# A nanobody against a YopX domain-containing protein

The surface this nanobody covers is made of strands and loops, with exposed aromatic and aliphatic side chains set among acidic and basic ones. It belongs to a YopX protein domain-containing protein from Eubacteriales.

The target sequence: MLKKLNRFLKFDAEGFFAGKRFKAIGVQEWKDFETGKVLGKKIEVVIASDKTDYGCTDGEVISNVYEKLVFKVRKNEEIPMGAEVKPINPLCSVYGEYRNQLSIVCERIDVLGNAGK

The starting nanobody: QVQLVESGGGLVQPGGSLRLSCAASGSIFRLSIMGWYRQAPGKQRELVAHIYTDGDTYYADSVKGRFTISRDNAKNTVYLQMNSLKPEDTAVYYCNERPLPFVDPDTGRYRSLDSWGQGTQVTVSS

The predicted pose of the binder on its target:
Amino acid sequence: MLKKLNRFLKFDAEGFFAGKRFKAIGVQEWKDFETGKVLGKKIEVVIASDKTDYGCTDGEVISNVYEKLVFKVRKNEEIPMGAEVKPINPLCSVYGEYRNQLSIVCERIDVLGNAGK
Amino acid sequence: QVQLVESGGGLVQPGGSLRLSCAASGSIFRLSIMGWYRQAPGKQRELVAHIYTDGDTYYADSVKGRFTISRDNAKNTVYLQMNSLKPEDTAVYYCNERPLPFVDPDTGRYRSLDSWGQGTQVTVSS
């Protein structure tokens, strides 16, 4: 009977994010619950496009378009609301009683559409 | 698979000093909030100090000005310098590691994923 296998499970962030476009829809302070210290920002995003292959069978169509995620970042340039954004080097963990919640901490968040300027 | 090993506790007279060390083994030390907690007999465990990933710190009011937390990311080690010790500082001191990718510090809800050391006794008595 193998023990602690869950410790070696990793979320496939590259696979999950690669087929998606995100738009920023909210900004909140990211604070340490216990101390009140400001850690950074929580950027609420909506999945604006989802081309990810979820491995569906039986004719089922699965899309997470319009679902919301929160991108947490310690320091970042200002993000205009409504902007398309990309999370850079996201570190993820699945949590919650039903394992349907995703914690996402980003090195930074890039605003798309300005790259050609 | 983080392992935390505390050292540096002991018996000291009031007004004395101790330096606690906590060596962490694990690949994400630089992405963790490190901290020291303490638990006196018959009391709940309480926060003493945090050091955040950017080096910013937090101290409980009862230890401000007397205790200093620091970290050495190259050695995966966190320290607590305790000066001007008082009998009320007597407790078991625990090292804590809160990995940001796995714990959401703004809710506190997932604290069970923190790593804890076994503790080191600090006794301040004449």

Numbering runs sequentially along each chain and follows no antibody scheme. Every structure and outcome here is a computed prediction, untested by experiment. Each variant is made from the best design so far and compared with it.

## CDR2 and CDR3 on the target's loops and strands

Take Y52L/L100I. The binder's Tyr52 hydrogen-bonds to the target's Asp32 and Thr35 and lies against Lys37 and Leu39, while the binder's Leu100 rests on the target's Trp30. Should this variant bind worse? Yes, it is predicted to bind far worse, with no reliable placement on the target. Losing tyrosine's ring and hydroxyl is a plausible cause, but the paired edits cannot be separated.

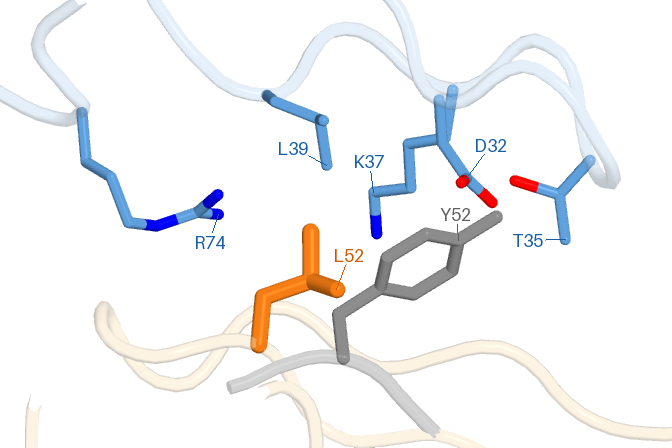
Y52L beside the target's Asp32, Thr35, Lys37 and Leu39, with the old side chain gray, the new one orange and target residues blue. The close-ups each come from a single predicted structure, whose polar contacts are dashed; a bond that most other predictions lack is treated as absent in the text.

In T107A, the binder loses a threonine that only grazes the target's Phe33. Is that harmful or helpful? Neither, by prediction. Alanine grazes the same ring, and the binder's Asp106 loses its salt bridge to the target's Lys42 at no evident cost. The edit is not kept.

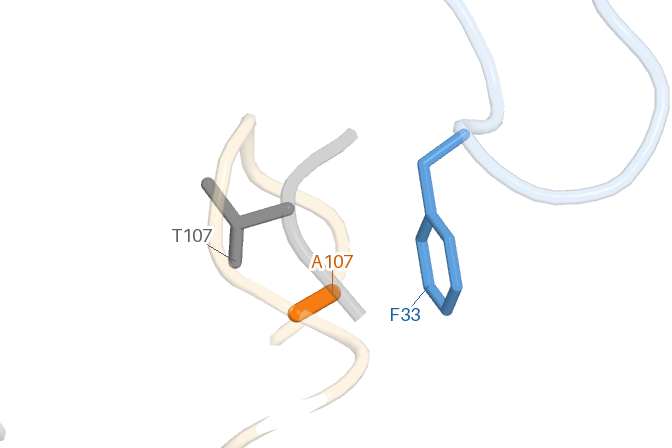
T107A beside the target's Phe33.

H50D/R98S replaces the binder's His50, at the fringe of the target's Asp32, Glu34 and Thr35, and its Arg98, which forms salt bridges with both acids. How does it compare? It probably underperforms by a wide margin, and no convincing complex emerges. Removing a positive charge and adding a negative one beside an acidic loop likely creates repulsion.

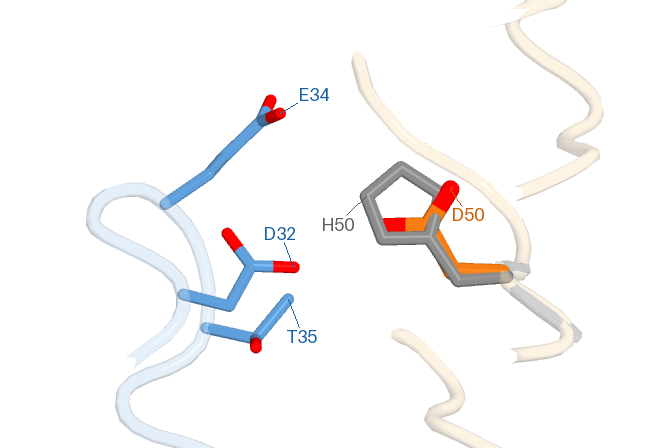
H50D beside the target's Asp32, Glu34 and Thr35.

## Along the CDR3 loop

P105I changes a binder proline that sits against the target's Trp30 and Leu39, with a backbone hydrogen bond to Phe33. Is this bad news? No, it is good news for predicted binding, and the edit is carried forward. Ile105 lies on the target's Tyr95, as the binder's Phe102 now does, and the binder's Val103 occupies the proline's former site. Removing the rigid ring seems to let the loop settle into a better register.

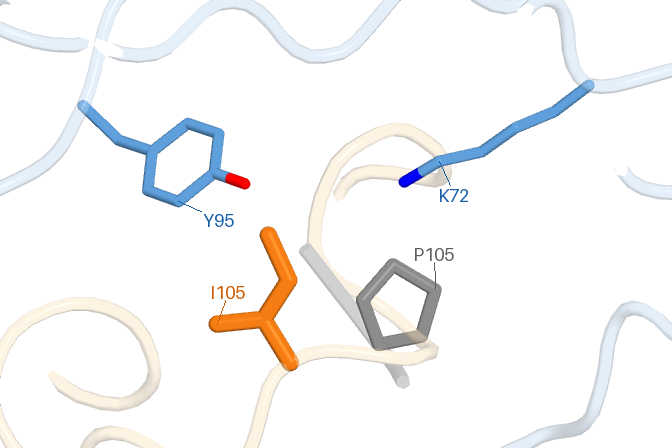
P105I with the target's Lys72 and Tyr95.

Next is P99Q, at a binder proline with no lasting target contact. Is it true that this variant is predicted to bind more poorly? Yes, the prediction is weaker binding. Glutamine merely brushes the target's Arg7, while the binder's Leu100 and Val103 leave the target's Trp30 and its Phe102 leaves Tyr95. This proline probably holds its neighbors in position.

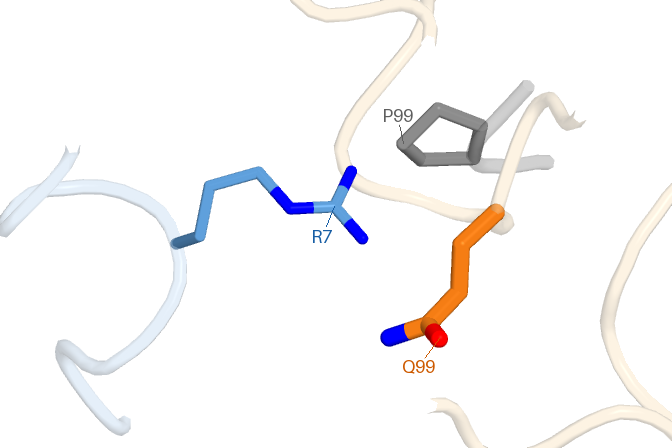
P99Q near the target's Arg7.

The binder's Pro101 rests on the target's Leu91 and Ser93, with a backbone hydrogen bond to Ser103. Should P101D bind worse? No, it is expected to bind about the same, and it is set aside. Aspartate hydrogen-bonds to the target's Ser103, touches Val105 and makes a backbone bond to Lys72, but the binder's Val103 slips off the target's Trp30 and Leu39. The gains and losses may cancel.

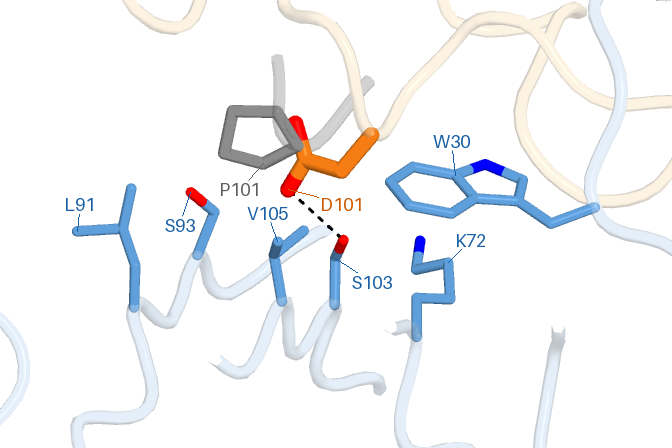
P101D among the target's Lys72, Leu91, Ser93, Ser103 and Val105.

## CDR2 and CDR3 beside the basic residues

D54F removes the salt bridge between the binder's Asp54 and the target's Arg74. Harmful or helpful? Harmful, the prediction suggests. Phenylalanine touches the target's Arg74 and Trp30, but the binder shifts: its Tyr52 loses the bond to Thr35, and its Leu100 leaves Trp30. The large ring may be intruding on space that CDR3 uses.

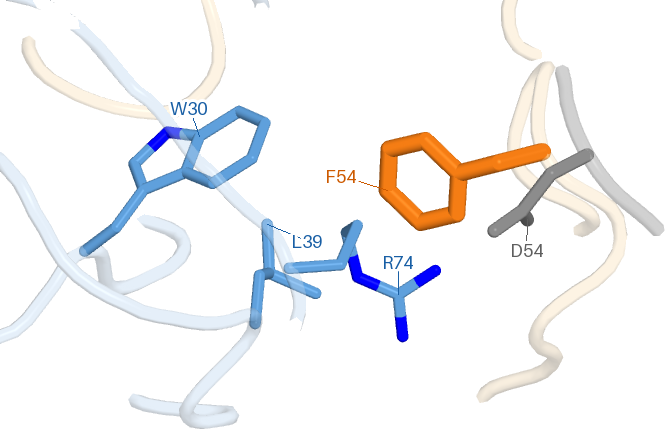
D54F with the target's Trp30, Leu39 and Arg74.

The binder's Asp104 hydrogen-bonds to the target's Trp30 and forms salt bridges with Lys42 and Lys72. How does D104E, just one carbon longer, compare? It probably underperforms. Glutamate keeps Lys72 and touches Tyr95, but gives up Trp30 and Lys42, and the binder's Ile105 returns to the site Pro105 once held. Aspartate's short reach apparently helps fix the loop's register.

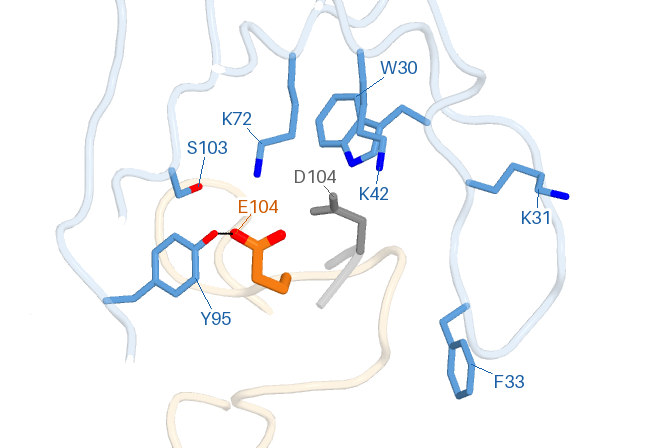
D104E among the target's Trp30, Lys42, Lys72 and Tyr95.

Y52R/D56W changes both the binder's Tyr52, hydrogen-bonded to the target's Asp32 and Thr35, and its Asp56, paired with the target's Lys37. Is this bad news? Yes, very bad news for predicted binding, and the binder's position becomes uncertain. Arginine brings positive charge near Lys37 just as the compensating acid gives way to a bulky ring, though either edit could be responsible.

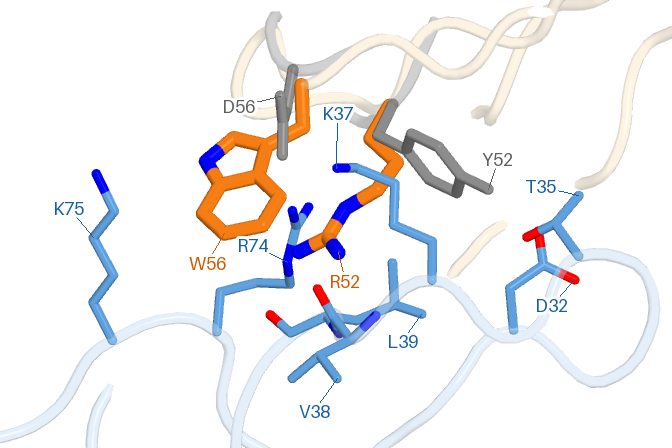
Y52R/D56W beside the target's Asp32, Thr35, Lys37 and Arg74.

## The center of CDR3

I105E puts a charge where the binder's Ile105 lies against the target's Tyr95. Is it true that predicted binding suffers? Yes, it is expected to weaken. Glutamate finds a salt bridge with the target's Lys72, but the binder's Phe102 loses Tyr95 and its Val103 loses Trp30. An exposed ion pair seems a poor exchange for nonpolar packing.

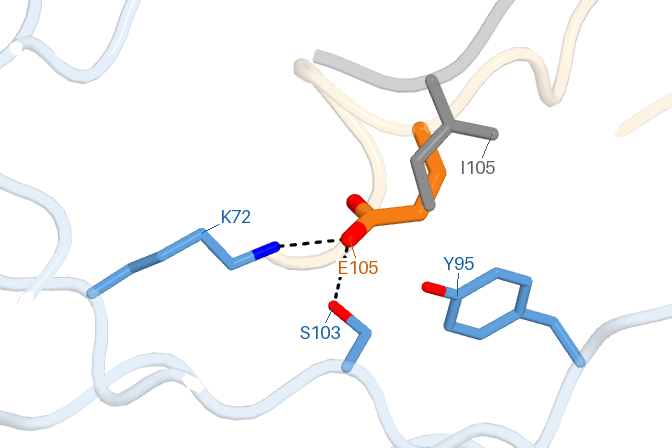
I105E with the target's Lys72, Tyr95 and Ser103.

P101Y returns to the binder proline that covers the target's Leu91 and Ser93. Should this variant bind worse? Yes, worse than the best design so far, by prediction. Tyrosine still touches Leu91, but its backbone bonds to Ser93 instead of Ser103, and the binder moves, loosening its Phe102 and Val103 contacts. The site probably lacks room for so large a side chain.

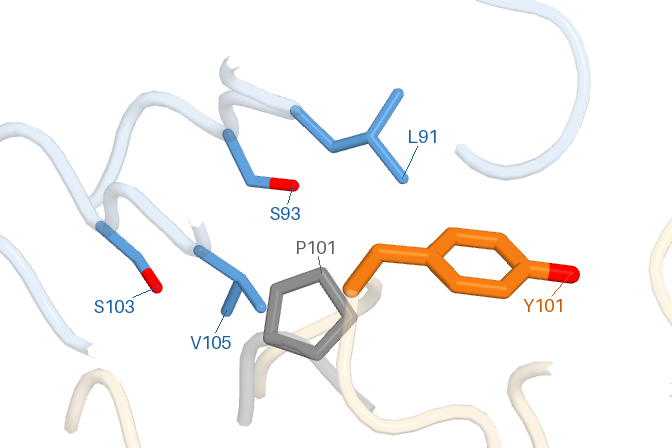
P101Y over the target's Leu91, Ser93, Ser103 and Val105.

Now R98S comes alone, removing the binder's salt bridges to the target's Asp32 and Glu34. Is it harmful or helpful? Harmful, according to the prediction. The binder shifts, Ser98 hydrogen-bonds to the target's Arg74, and contacts with Lys37, Ser93 and Tyr95 are lost. Arginine likely anchors CDR3 to the acidic loop.

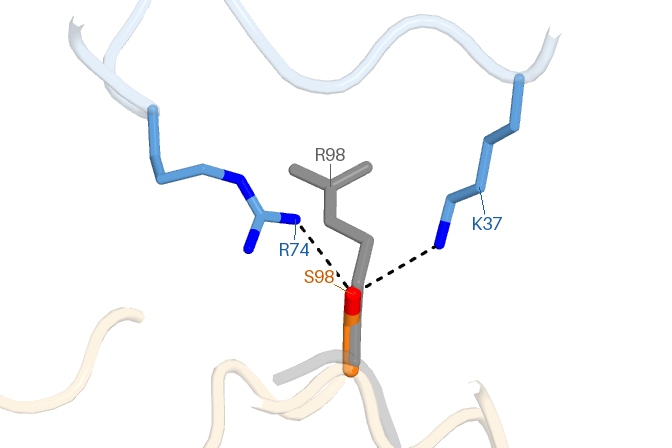
R98S with the target's Lys37 and Arg74.

The binder's Val103 nestles against the target's Trp30, Asp32 and Leu39, with a backbone hydrogen bond to Phe33. How does V103M compare? It is predicted to bind less well. Methionine keeps Asp32, Leu39 and the backbone bond but misses Trp30. A compact, branched side chain seems to fit here better than a long, flexible one.

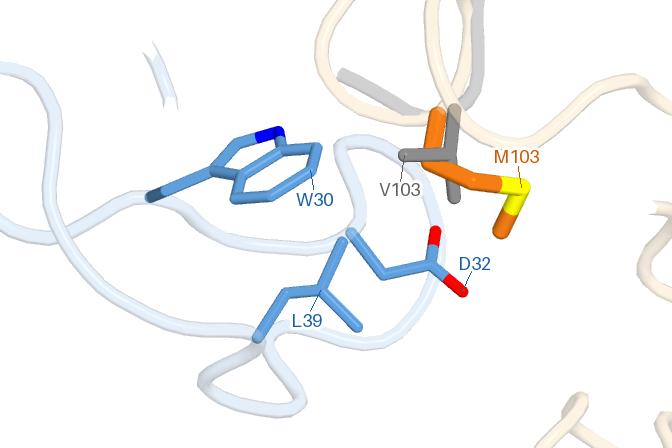
V103M beside the target's Trp30, Asp32 and Leu39.

## From the Lys37 edge to the Leu91 strand

D56G strips away the binder side chain that forms a salt bridge with the target's Lys37. Is that bad news? Neither good nor bad, as modelled, and Asp56 stays. Glycine makes no steady contact, so the bridge probably contributes little, as is common where water competes for both charges.

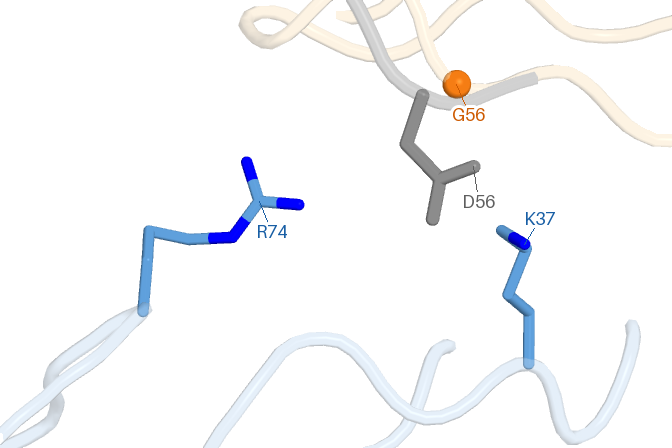
D56G near the target's Lys37 and Arg74.

P101T again replaces the binder proline on the target's Leu91 and Ser93. Is it true that this variant is expected to bind more poorly? No, it is predicted to bind more strongly, and becomes the best design so far. Threonine keeps those contacts and the backbone bond to the target's Ser103, then adds packing against Val105 and a hydrogen bond to Ser93. Small, with both a methyl and a hydroxyl, it seems to match this mixed surface better than aspartate or tyrosine.

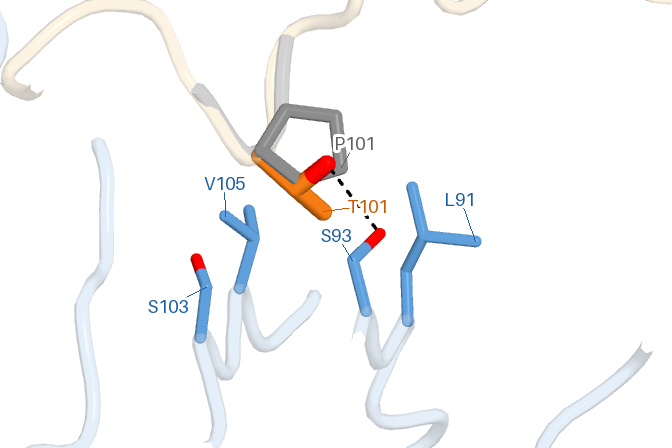
P101T over the target's Leu91, Ser93, Ser103 and Val105.

In CDR1, the binder's Leu31 only skims the target's Leu91. Should L31N bind worse? No, it is predicted to bind better, and it is kept. Asparagine sits more closely against Leu91, while the binder's Glu97 and Leu113 lose their bonds to the target's Arg7. These contacts do not readily explain the gain.

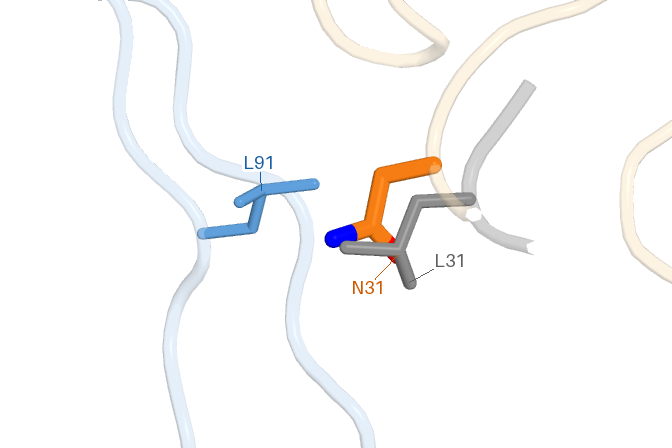
L31N beside the target's Leu91.

## CDR2 and the Trp30 patch

Y58F removes the hydroxyl from a binder tyrosine that leans on the target's Thr35. Harmful or helpful? Neither, as far as the prediction shows, so tyrosine remains. Phenylalanine makes the same contact, suggesting that the ring is sufficient.

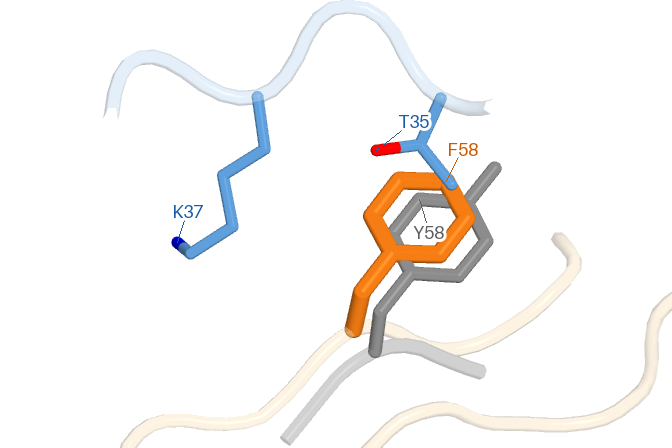
Y58F beside the target's Thr35 and Lys37.

D54I/L100I replaces the binder's Asp54, salt-bridged to the target's Arg74, and its Leu100, which touches the target's Trp30 and Val105. How does the pair compare? It probably outperforms the best design so far, and both edits are kept. Ile54 lies against Arg74, the binder's Asp56 takes over the salt bridge, and Ile100 stays on Trp30. Isoleucine may fit at 54 where phenylalanine was too bulky, but neither edit can be credited alone. Since L100I is tolerated here, Y52L is the likelier cause of the earlier Y52L/L100I result, although the backgrounds differ.

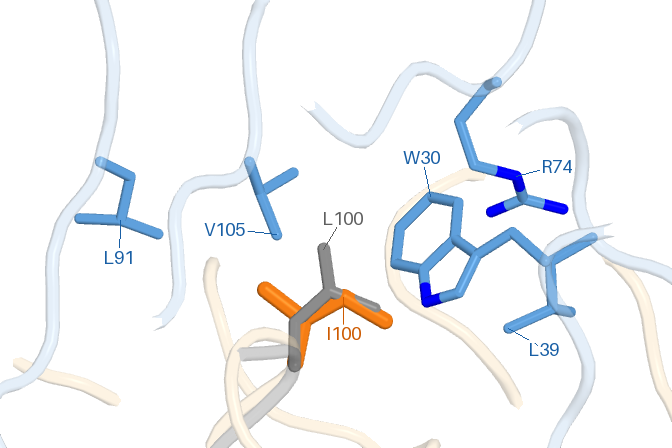
L100I among the target's Trp30, Leu39, Leu91 and Val105.

## The whole interface

The best design overall carries L31N/D54I/L100I/P101T/P105I. It is predicted to bind far better than the starting nanobody, with a confidently modelled interface.

Its sequence: QVQLVESGGGLVQPGGSLRLSCAASGSIFRNSIMGWYRQAPGKQRELVAHIYTIGDTYYADSVKGRFTISRDNAKNTVYLQMNSLKPEDTAVYYCNERPITFVDIDTGRYRSLDSWGQGTQVTVSS

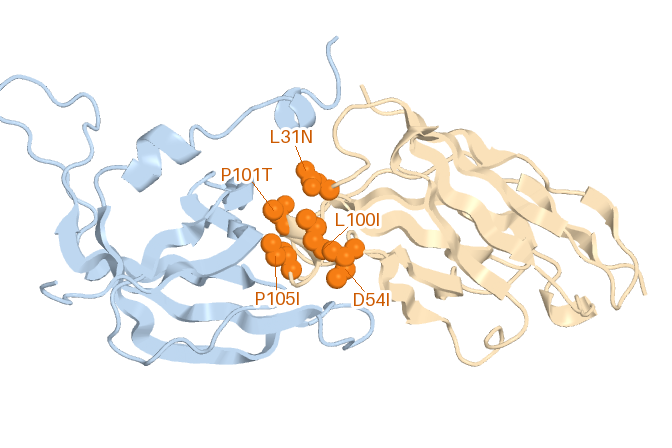
The final complex, with the target pale blue, the binder pale orange and the side chains that differ from the start as orange spheres.

What, then, does this target want from a binder? The predictions favor a CDR3 that covers its exposed nonpolar side chains: binder Ile100 and a compact Val103 on the target's Trp30, and binder Phe102 and Ile105 on Tyr95. The target's Leu91, Ser93 and Val105 suit a small, partly polar residue at binder position 101, with threonine the best of those tried. Asparagine is preferred to leucine at binder position 31, and the binder's Pro99 appears to support the loop.

The predictions also favor binder Arg98 facing the target's acidic loop and a short Asp104 between the target's Lys42 and Lys72. The binder's Tyr52 is worth keeping against the target's Asp32 and Thr35, though it was only changed alongside other edits. Binder positions 56, 58 and 107 tolerate the single edits tried, and 54 can do without its charge when Ile54 accompanies Ile100.

The predictions argue against large aromatic rings at binder positions 54 and 101, longer side chains at 103 and 104, and proline or glutamate at 105. Above all, they discourage gaining one contact at the price of pulling CDR3 off the target's Trp30 and Tyr95.